Swapping residues in a nanobody against the toxin RelE

The target is the bacterial addiction module toxin RelE: MPRFKKRGLEFLGSSLKDLKALPMKVKRQVGFDLDMVQGGEVPTSAKKMKGISGVVELIELYNKDTYRAVYVTNIGDLVYVLHCFKKKSKSGIKTPKEDIDLIRQRLRLARELSKKKETTP

The starting nanobody, numbered sequentially along its chain rather than by an antibody scheme: EVQLVESGGGVVQPGGSLRLSCAASGSIDLVTRMAWYRQAPGKQRELVALINWAGRTESADSVKGRFTISRVNAKDTVYLQMNSLRPEDTALYYCYMKVLRDRVRKDYWGQGTLVTVSS

In silico complex, binder last:
Amino acid sequence: MPRFKKRGLEFLGSSLKDLKALPMKVKRQVGFDLDMVQGGEVPTSAKKMKGISGVVELIELYNKDTYRAVYVTNIGDLVYVLHCFKKKSKSGIKTPKEDIDLIRQRLRLARELSKKKETTP
Amino acid sequence: EVQLVESGGGVVQPGGSLRLSCAASGSIDLVTRMAWYRQAPGKQRELVALINWAGRTESADSVKGRFTISRVNAKDTVYLQMNSLRPEDTALYYCYMKVLRDRVRKDYWGQGTLVTVSS
């Protein structure tokens, strides 16, 4: 059977700039993982984001720090990257409220962008 | 350990409908791929339909237009809506999931639910 068509990748807000500011090894691994996502696969670094339905976080460990890239794919034909950030050790296991709020805001934007694209064709 | 619980099988007349469901339980990061397979007596197990995390699907030609696979990611649950059932759809239907846990992918199978289509 033929493979699914590779999806486009859209970075919302400052998410691309934020990704580019991460350590080189993290950027490369996130880039590789996002390429897998575009092809219809789910990287082993992936985990469902608790409390936000449909959202997946890619979790990368580097030099005892945790880095996150957050995306959604079950909205239209695009992969939307919602947020990329370093999880500071002071915040413990939980994602900081500021990052959660930003992810929720950009998820709403992704849904609106997907609706406009569907109604246009 | 991860367990798959199937339900929805039964006996129906030709032209009838059934809805199969299968839910994963246990410690799961997410289910990357879900599918339904079936095995009729004396035949090899065959893919019926599959659905990836993003909701894209593929189905066997023999069931296109009649069967629809869907999933609810929040519940780690897959469904198969079977319409316009025919005697040749009679089989043991197996749920399949590729589960991601602690950065490791593993395949899991249900024990099967029997669908019988006869008058």
């Amino acid at each position: 059977m033929p493979r699914f068509k590779k999806r486009g990748l859209e970075f919302l807000g400052s998410s691309l700039k934020d990704l580019k500011a991460l350590p080189m090894k993290v950027k490369r691994q996130v880039g590789f993982d996002l390429d897998m996502v575009q092809g219809g696969e789910v990287p082993t670094s992936a985990k469902k984001m608790k409390g936000i339905s449909g959202v997946v976080e890619l979790i990368e460990l580097y030099n005892k720090d945790t880095y996150r890239a957050v995306y959604v794919t079950n909205i239209g034909d695009l992969v939307y990257v919602l947020h990329c950030f370093k999880k500071k050790s002071k915040s413990g296991i939980k994602t900081p409220k500021e990052d959660i709020d930003l992810i929720r805001q950009r998820l709403r934007l992704a849904r609106e962008l997907s609706k406009k694209k569907e109604t246009t064709p | 350990e991860v367990q798959l619980v199937e339900s929805g099988g039964g006996v129906v007349q030709p032209g009838g409908s059934l809805r199969l469901s299968c839910a994963a339980s246990g410690s799961i990061d997410l289910v990357t791929r879900m599918a339904w397979y079936r095995q009729a007596p004396g035949k090899q197990r065959e893919l019926v339909a599959l659905i990836n995390w993003a909701g894209r699907t593929e189905s066997a030609d023999s069931v296109k237009g009649r069967f629809t696979i869907s999933r609810v990611n929040a519940k780690d649950t897959v469904y198969l809506q079977m319409n316009s059932l025919r005697p040749e759809d009679t089989a043991l239907y197996y749920c399949y999931m590729k589960v991601l846990r602690d950065r490791v992918r593993k395949d899991y199978w249900g024990q099967g639910t029997l669908v019988t289509v006869s008058s």

Every structure and binding effect described here is a computed prediction, not a measurement.

Trial 1. The swap was arginine 56 to glutamate, in the binder's CDR2. The arginine had packed on the target's Phe4 and Arg7, hydrogen-bonded to the Lys5 backbone and formed a salt bridge with Asp77. The predicted interaction gained strength over the starting design, and the swap was kept. Glu56 gave up the Lys5 and Asp77 contacts but retained the packing and paired with Arg7. Replacing repulsion between neighboring arginines with attraction probably outweighed the losses.

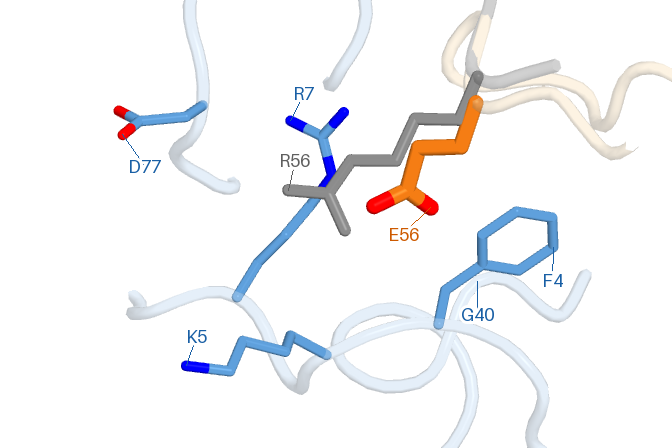
Arginine 56 to glutamate near the target's Phe4, Lys5, Arg7 and Asp77, with the old side chain gray, the new one orange and target residues blue. Here and below, any dashes link polar atoms that lie close in one sampled model; the discussion ignores those that don't recur across predictions.

Trial 2. Aspartate 29 to phenylalanine in CDR1 came with arginine 105 to glutamine in CDR3. Asp29 had rested on the target's Lys47 and made a backbone-to-backbone hydrogen bond with Lys48, while Arg105 had bonded to the Val42 backbone and packed on Thr44. In silico, affinity declined sharply relative to the best design so far. No reliable pose emerged, and the two swaps could not be separated here.

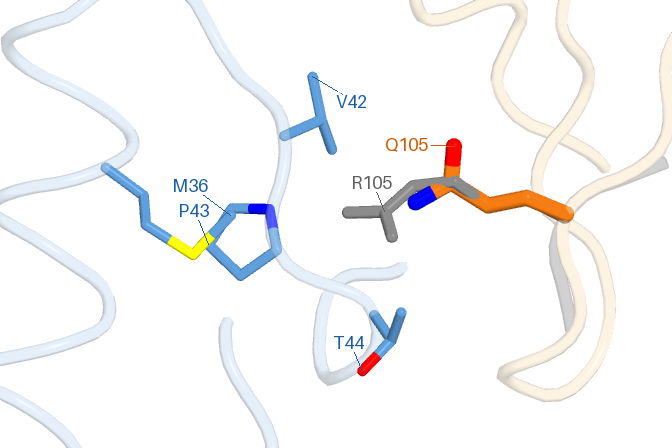
Arginine 105 to glutamine near the target's Val42, Pro43 and Thr44.

Trial 3. The binder's leucine 30 to tyrosine changed a CDR1 residue nestled against the target's Val42, Ala46 and Lys48. The predicted consequence was much worse binding than in the best design so far. The variant could not be placed with confidence, but a long, rigid ring may be too bulky for this spot.

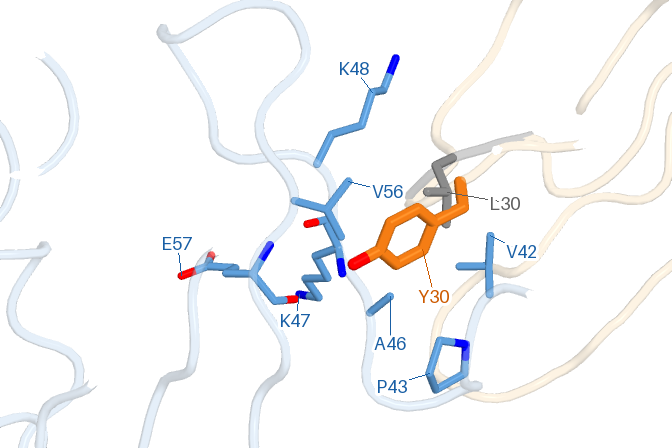
Leucine 30 to tyrosine, overlaid on the earlier design's pose, near the target's Val42, Ala46 and Lys48.

Trial 4. Arginine 105 to glutamine was tried alone, replacing the residue that held the target's Val42 backbone and Thr44. For this binder, the swap was predicted to hinder binding severely against the best design so far. With no dependable pose, the cause was unclear, though this swap could have been enough to account for trial 2.

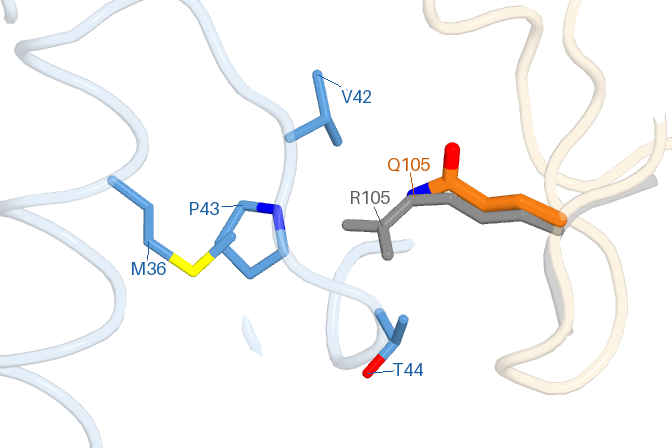
Arginine 105 to glutamine beside the target's Met36, Val42 and Thr44.

Trial 5. The binder took four swaps: leucine 30 to isoleucine, threonine 32 to serine, tryptophan 53 to phenylalanine and alanine 54 to glycine. Leu30, Thr32 and Trp53 had all touched the target's Val42, with Leu30 also on Ala46 and Lys48, and Trp53 on Lys48 and Val56. Ala54 had touched Thr73. The set seemed to help modelled binding over the best design so far, and all four were kept. Ile30 traded Ala46 for Val56, Ser32 stayed on Val42, Phe53 held both valines but left Lys48, and Gly54 hydrogen-bonded to Arg7 through its backbone. Trimmer side chains may have seated the loops better, but no single swap could be credited.

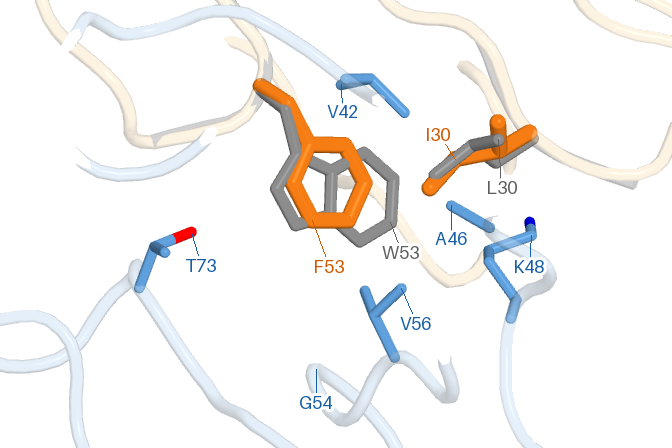
Leucine 30 to isoleucine and tryptophan 53 to phenylalanine near the target's Val42, Lys48 and Val56.

Trial 6. This trial examined aspartate 29 to serine with isoleucine 30 to threonine. The binder's Asp29 had leaned on the target's Lys47, and Ile30 on Val42, Lys48 and Val56. Predicted binding was greatly diminished from the best design so far, and the pose was uncertain. Losing an acid beside lysines, putting a hydroxyl against valines, or both could have been responsible.

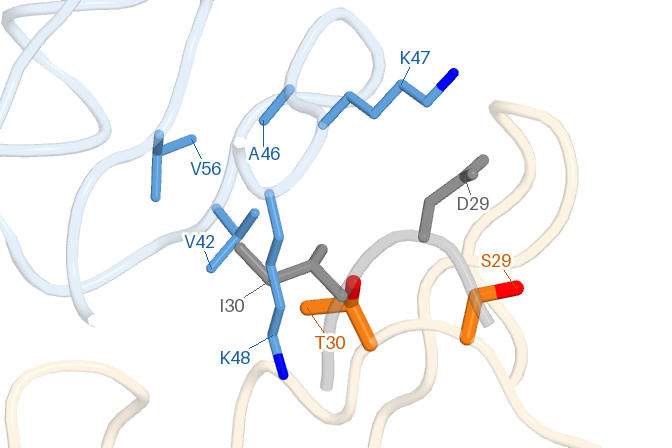
Aspartate 29 to serine and isoleucine 30 to threonine near the target's Val42, Lys47, Lys48 and Val56.

Trial 7. Glutamate 56 to tyrosine replaced the binder residue that packed on the target's Phe4 and paired with Arg7. The modelled interaction lost strength against the best design so far. Tyr56 packed on Arg3 and Phe4 and bonded to the Arg3 backbone, but the salt bridge disappeared, and the binder's Leu50 and Glu58 came off Phe4. As in trial 1, a negative charge facing Arg7 looked valuable.

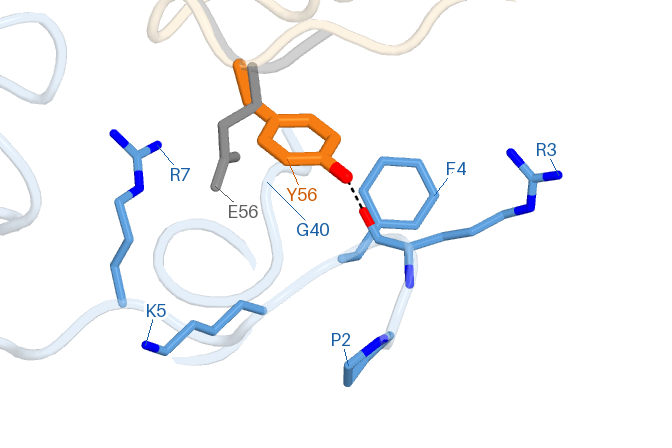
Glutamate 56 to tyrosine near the target's Arg3, Phe4 and Arg7.

Trial 8. Phenylalanine 53 to leucine was combined with arginine 105 to lysine. The binder's Phe53 had covered the target's Val42 and Val56, and Arg105 had engaged Val42 and Thr44. Computed affinity declined relative to the best design so far. Lys105 reproduced the arginine's contacts, and the binder's Ile30 gained Ala46 and Lys47, but Leu53 no longer reached Val56. That made the missing ring the likelier cause, although neither swap was isolated.

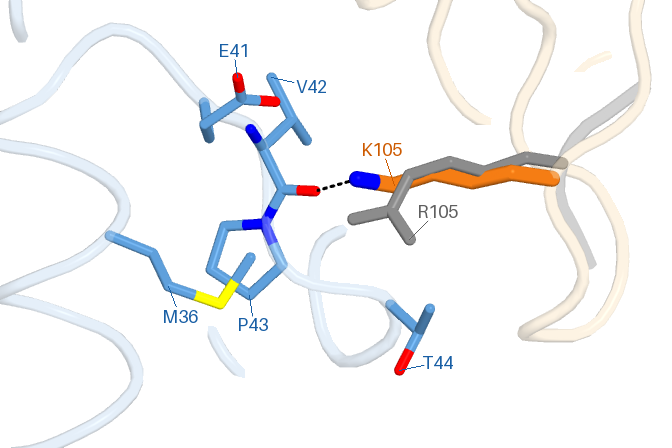
Arginine 105 to lysine near the target's Glu41, Val42 and Thr44.

Trial 9. The binder's swaps were glycine 55 to leucine, leucine 100 to phenylalanine, arginine 103 to glutamine and arginine 105 to lysine. Gly55 had no lasting target contact. The other three had all touched the target's Thr44, with Leu100 also on Ala46, Arg103 bonded to the Ile59 backbone and Arg105 to the Val42 backbone. Together they made predicted binding much worse than in the best design so far. No trustworthy pose was found, and blame could not be assigned among them.

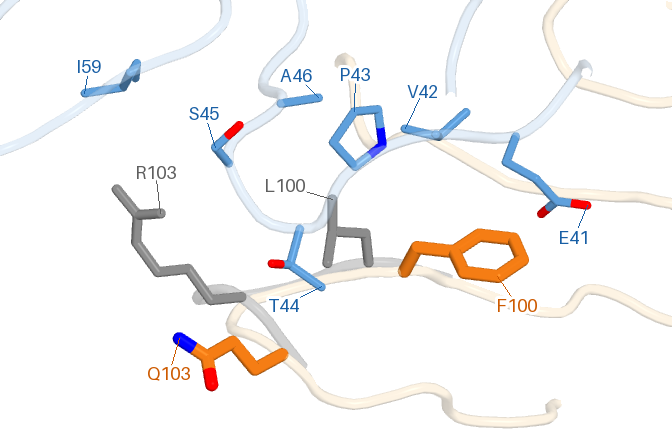
Leucine 100 to phenylalanine and arginine 103 to glutamine, overlaid on the earlier design's pose, near the target's Thr44, Ala46 and Ile59.

Trial 10. Arginine 33 to lysine altered the CDR1 residue that formed a salt bridge with the target's Glu41. The swap was predicted to be roughly binding-neutral, so the best design so far stood. Lys33 made the same bridge, and the binder's Phe53 picked up Lys48. Either positive side chain apparently served.

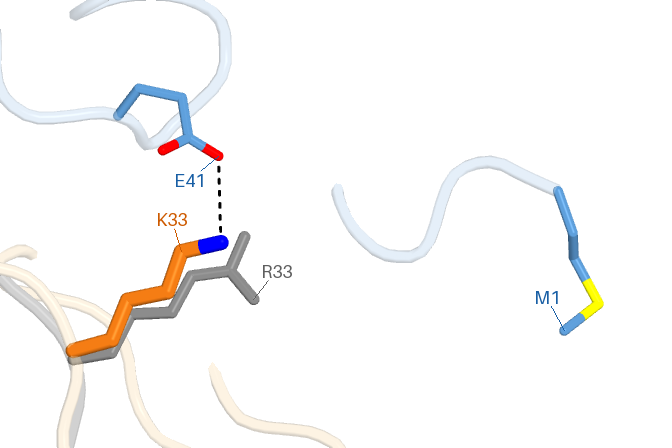
Arginine 33 to lysine near the target's Met1 and Glu41.

Trial 11. Leucine 100 to proline changed a CDR3 residue lying against the target's Thr44 and Ala46. It seemed to hurt modelled binding badly compared with the best design so far, leaving no convincing pose. Proline restricts the backbone and lacks an amide hydrogen, so it may have distorted the loop.

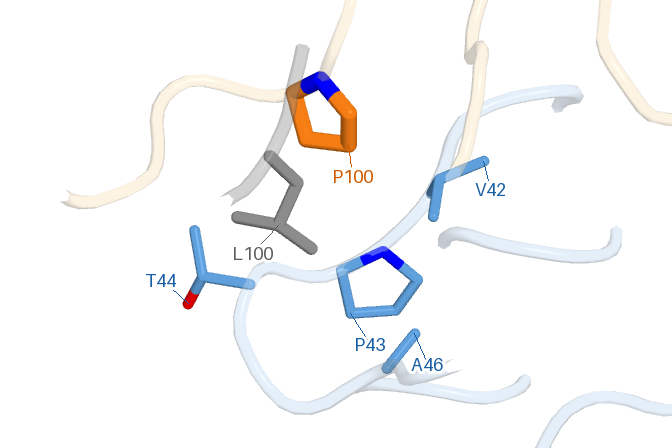
Leucine 100 to proline near the target's Thr44 and Ala46.

Trial 12. Here the binder's arginine 105 to valine was examined, again at the contact with the target's Val42 backbone and Thr44. Predicted binding fell far below the best design so far. Val105 only grazed Thr44, and a short, nonpolar side chain could not supply the hydrogen bond, which probably explained the drop. New contacts from the binder's Ile30 to Ala46 and Lys47, and from Asn52 to Gly40, did not compensate.

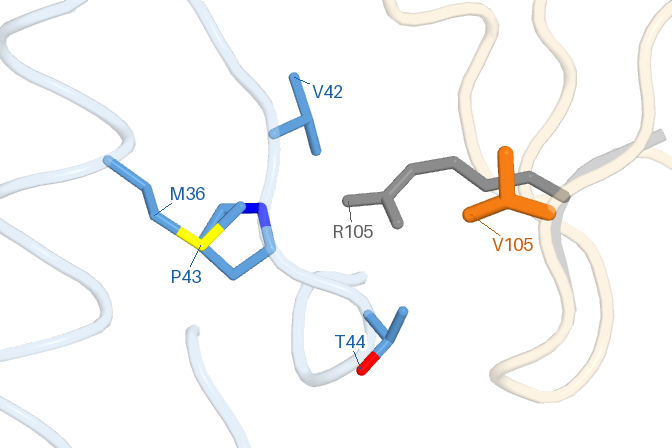
Arginine 105 to valine near the target's Val42, Pro43 and Thr44.

Trial 13. Glutamate 58 to tyrosine replaced a CDR2 residue that rested on the target's Pro2 and Phe4. The computed interaction gained strength over the best design so far, and the swap was carried forward. Tyr58 touched only Pro2, while the binder's Leu50 gained Pro2 and Ile30 gained Ala46 and Lys47. Aromatic rings pack well on proline, though the benefit may also have come from those neighboring adjustments.

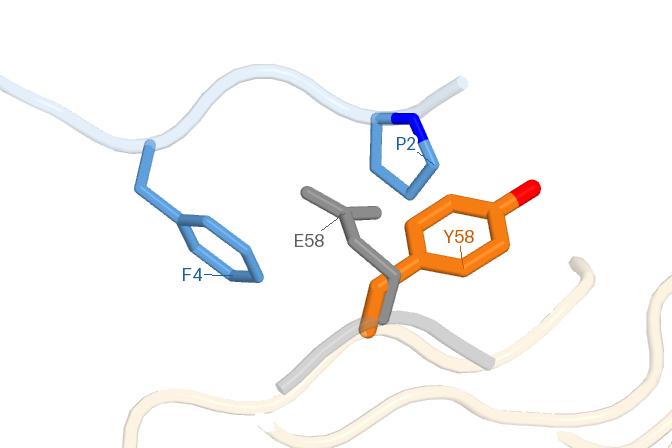
Glutamate 58 to tyrosine near the target's Pro2 and Phe4.

Trial 14. Phenylalanine 53 to tyrosine came with leucine 100 to threonine. The binder's Phe53 had sat on the target's Val42 and Val56, and Leu100 on Thr44 and Ala46. In silico, affinity improved over the best design so far, and both were kept. Tyr53 held both valines, while Thr100 retained only Thr44. The binder's Asp29 regained its backbone bond to Lys48, but Ile30 left Lys47 and Arg103 left Thr44. These mixed changes did not clearly explain the gain or show which swap produced it.

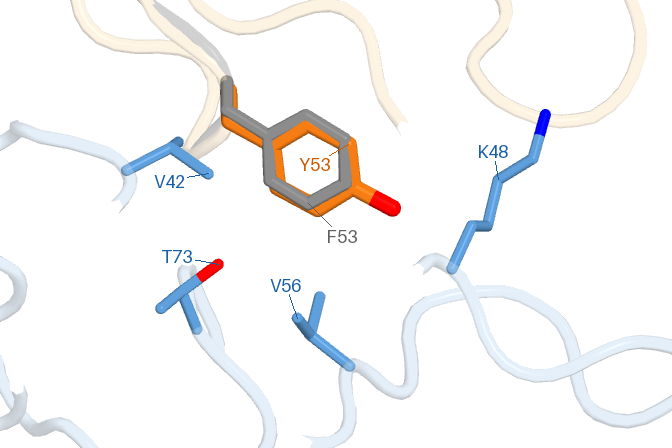
Phenylalanine 53 to tyrosine near the target's Val42, Lys48 and Val56.

Trial 15. The binder's tyrosine 58 to proline removed the ring lying on the target's Pro2. The predicted result was far worse binding than in the best design so far, with no well-defined pose. Since glutamate had been tolerated here, disruption of the binder's strand by proline seemed likelier than loss of the ring alone.

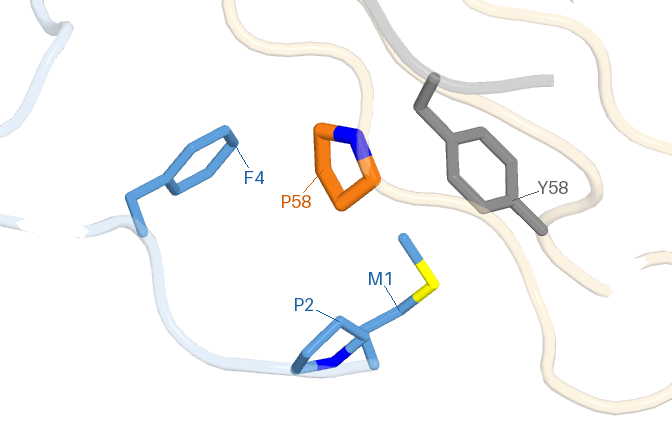
Tyrosine 58 to proline near the target's Met1, Pro2 and Phe4.

Trial 16. Arginine 103 to isoleucine changed the CDR3 residue that hydrogen-bonded to the target's Ile59 backbone. It was predicted to hinder binding greatly relative to the best design so far. Ile103 merely brushed Thr44, presumably lacking both the reach and the hydrogen-bond donor needed for Ile59.

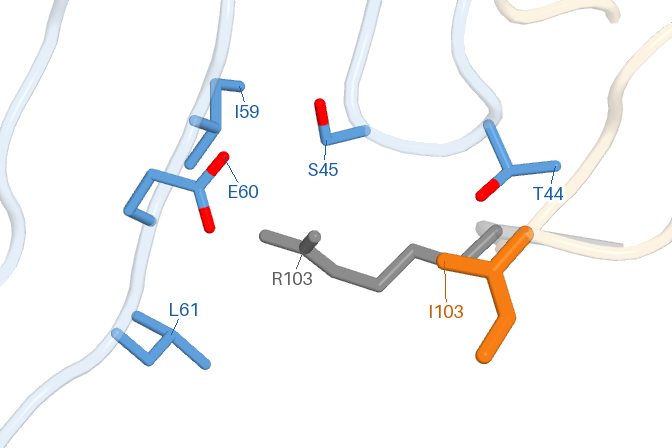
Arginine 103 to isoleucine near the target's Thr44, Ile59 and Glu60.

Trial 17. Aspartate 29 to phenylalanine was tried alone, at the binder residue that packed on the target's Lys47 and bonded to the Lys48 backbone. It seemed to hurt computed binding heavily against the best design so far. Phe29 made only glancing contact with Lys48, and the binder's framework Asn73 also lost its hydrogen bond to that lysine. A bulky, uncharged ring probably unsettled this positively charged edge.

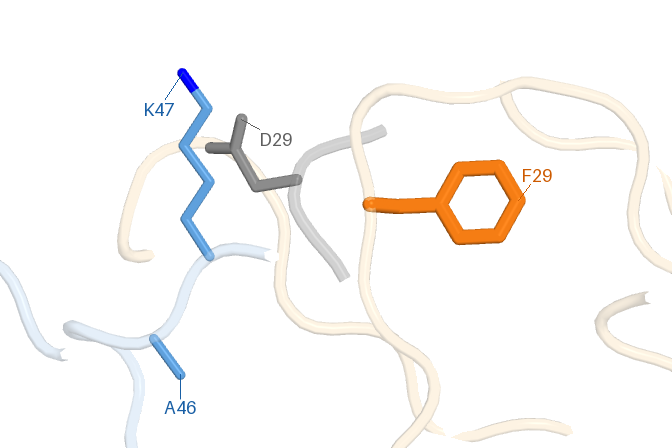
Aspartate 29 to phenylalanine near the target's Ala46 and Lys47.

Trial 18. Arginine 105 to glutamine was examined again, with the binder's arginine still holding the target's Val42 backbone and Thr44. Predicted binding was enhanced over the best design so far, and the swap was kept. Gln105 preserved both contacts, as an amide can donate a hydrogen bond without carrying a charge. The contacts did not explain the reversal from trial 4, but the binder had since changed at positions 30, 32, 53, 54, 58 and 100, so the effect appeared to depend on background.

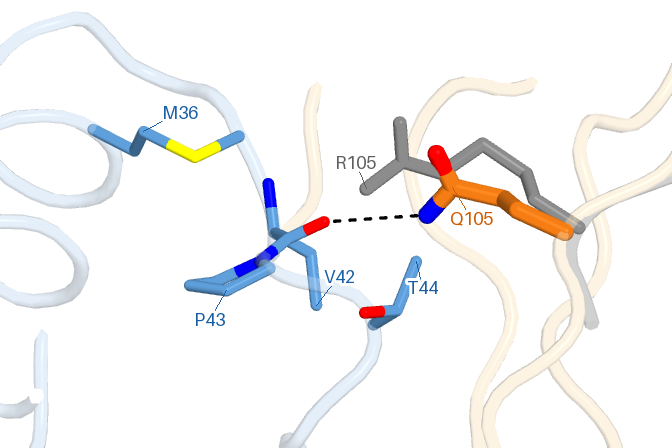
Arginine 105 to glutamine alongside the target's Val42, Pro43 and Thr44.

Trial 19. Threonine 57 to tyrosine changed a CDR2 residue that only skimmed the target's Phe4. The modelled interaction kept about the strength of the best design so far, and the swap was not adopted. Tyr57 touched Phe4 just as lightly, so the extra bulk apparently found little to grip.

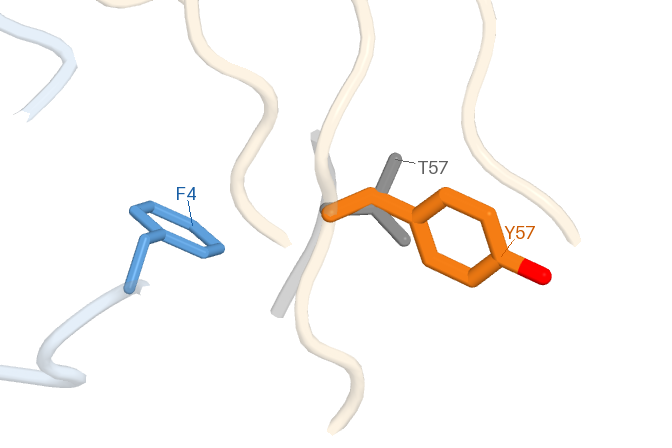
Threonine 57 to tyrosine near the target's Phe4.

The best design overall came from trial 18. It carried Ile30, Ser32, Tyr53, Gly54, Glu56, Tyr58, Thr100 and Gln105, had a confidently modelled interface, and was predicted to bind far better than the start.

Its sequence was: EVQLVESGGGVVQPGGSLRLSCAASGSIDIVSRMAWYRQAPGKQRELVALINYGGETYSADSVKGRFTISRVNAKDTVYLQMNSLRPEDTALYYCYMKVTRDRVQKDYWGQGTLVTVSS

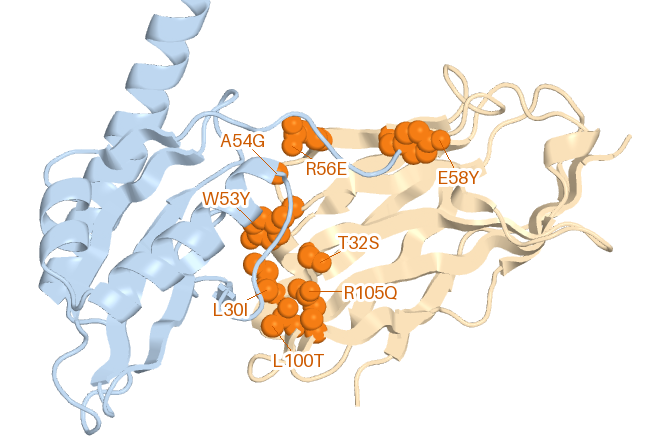
The final complex, with the target pale blue, the binder pale orange and side chains that differ from the start as orange spheres.

So what did this target want? At the center, the predictions favored covering its Val42 and Val56 with a medium-sized aliphatic residue at binder position 30 and an aromatic ring at 53. They also favored acids facing its positive charges: Glu56 against Arg7, Asp29 against Lys47 and the untested framework Asp76 against Lys48. Tyrosine was preferred at 58, although in the final model it was the binder's Leu50 that packed on the target's Pro2, and Arg33 could be lysine with little effect.

In CDR3, the predictions favored long hydrogen-bond donors that reached the target's backbone. Arg103 bonded to Ile59 and, in the final model, paired with Glu60. Position 105 bonded to Val42, with glutamine beating arginine only in the later background, so a swap that fails once can be worth retesting. The changes to avoid, by these predictions, were large rings at 29 or 30, proline at 58 or 100, loss of the acid at 56, and branched nonpolar residues at 103 or 105.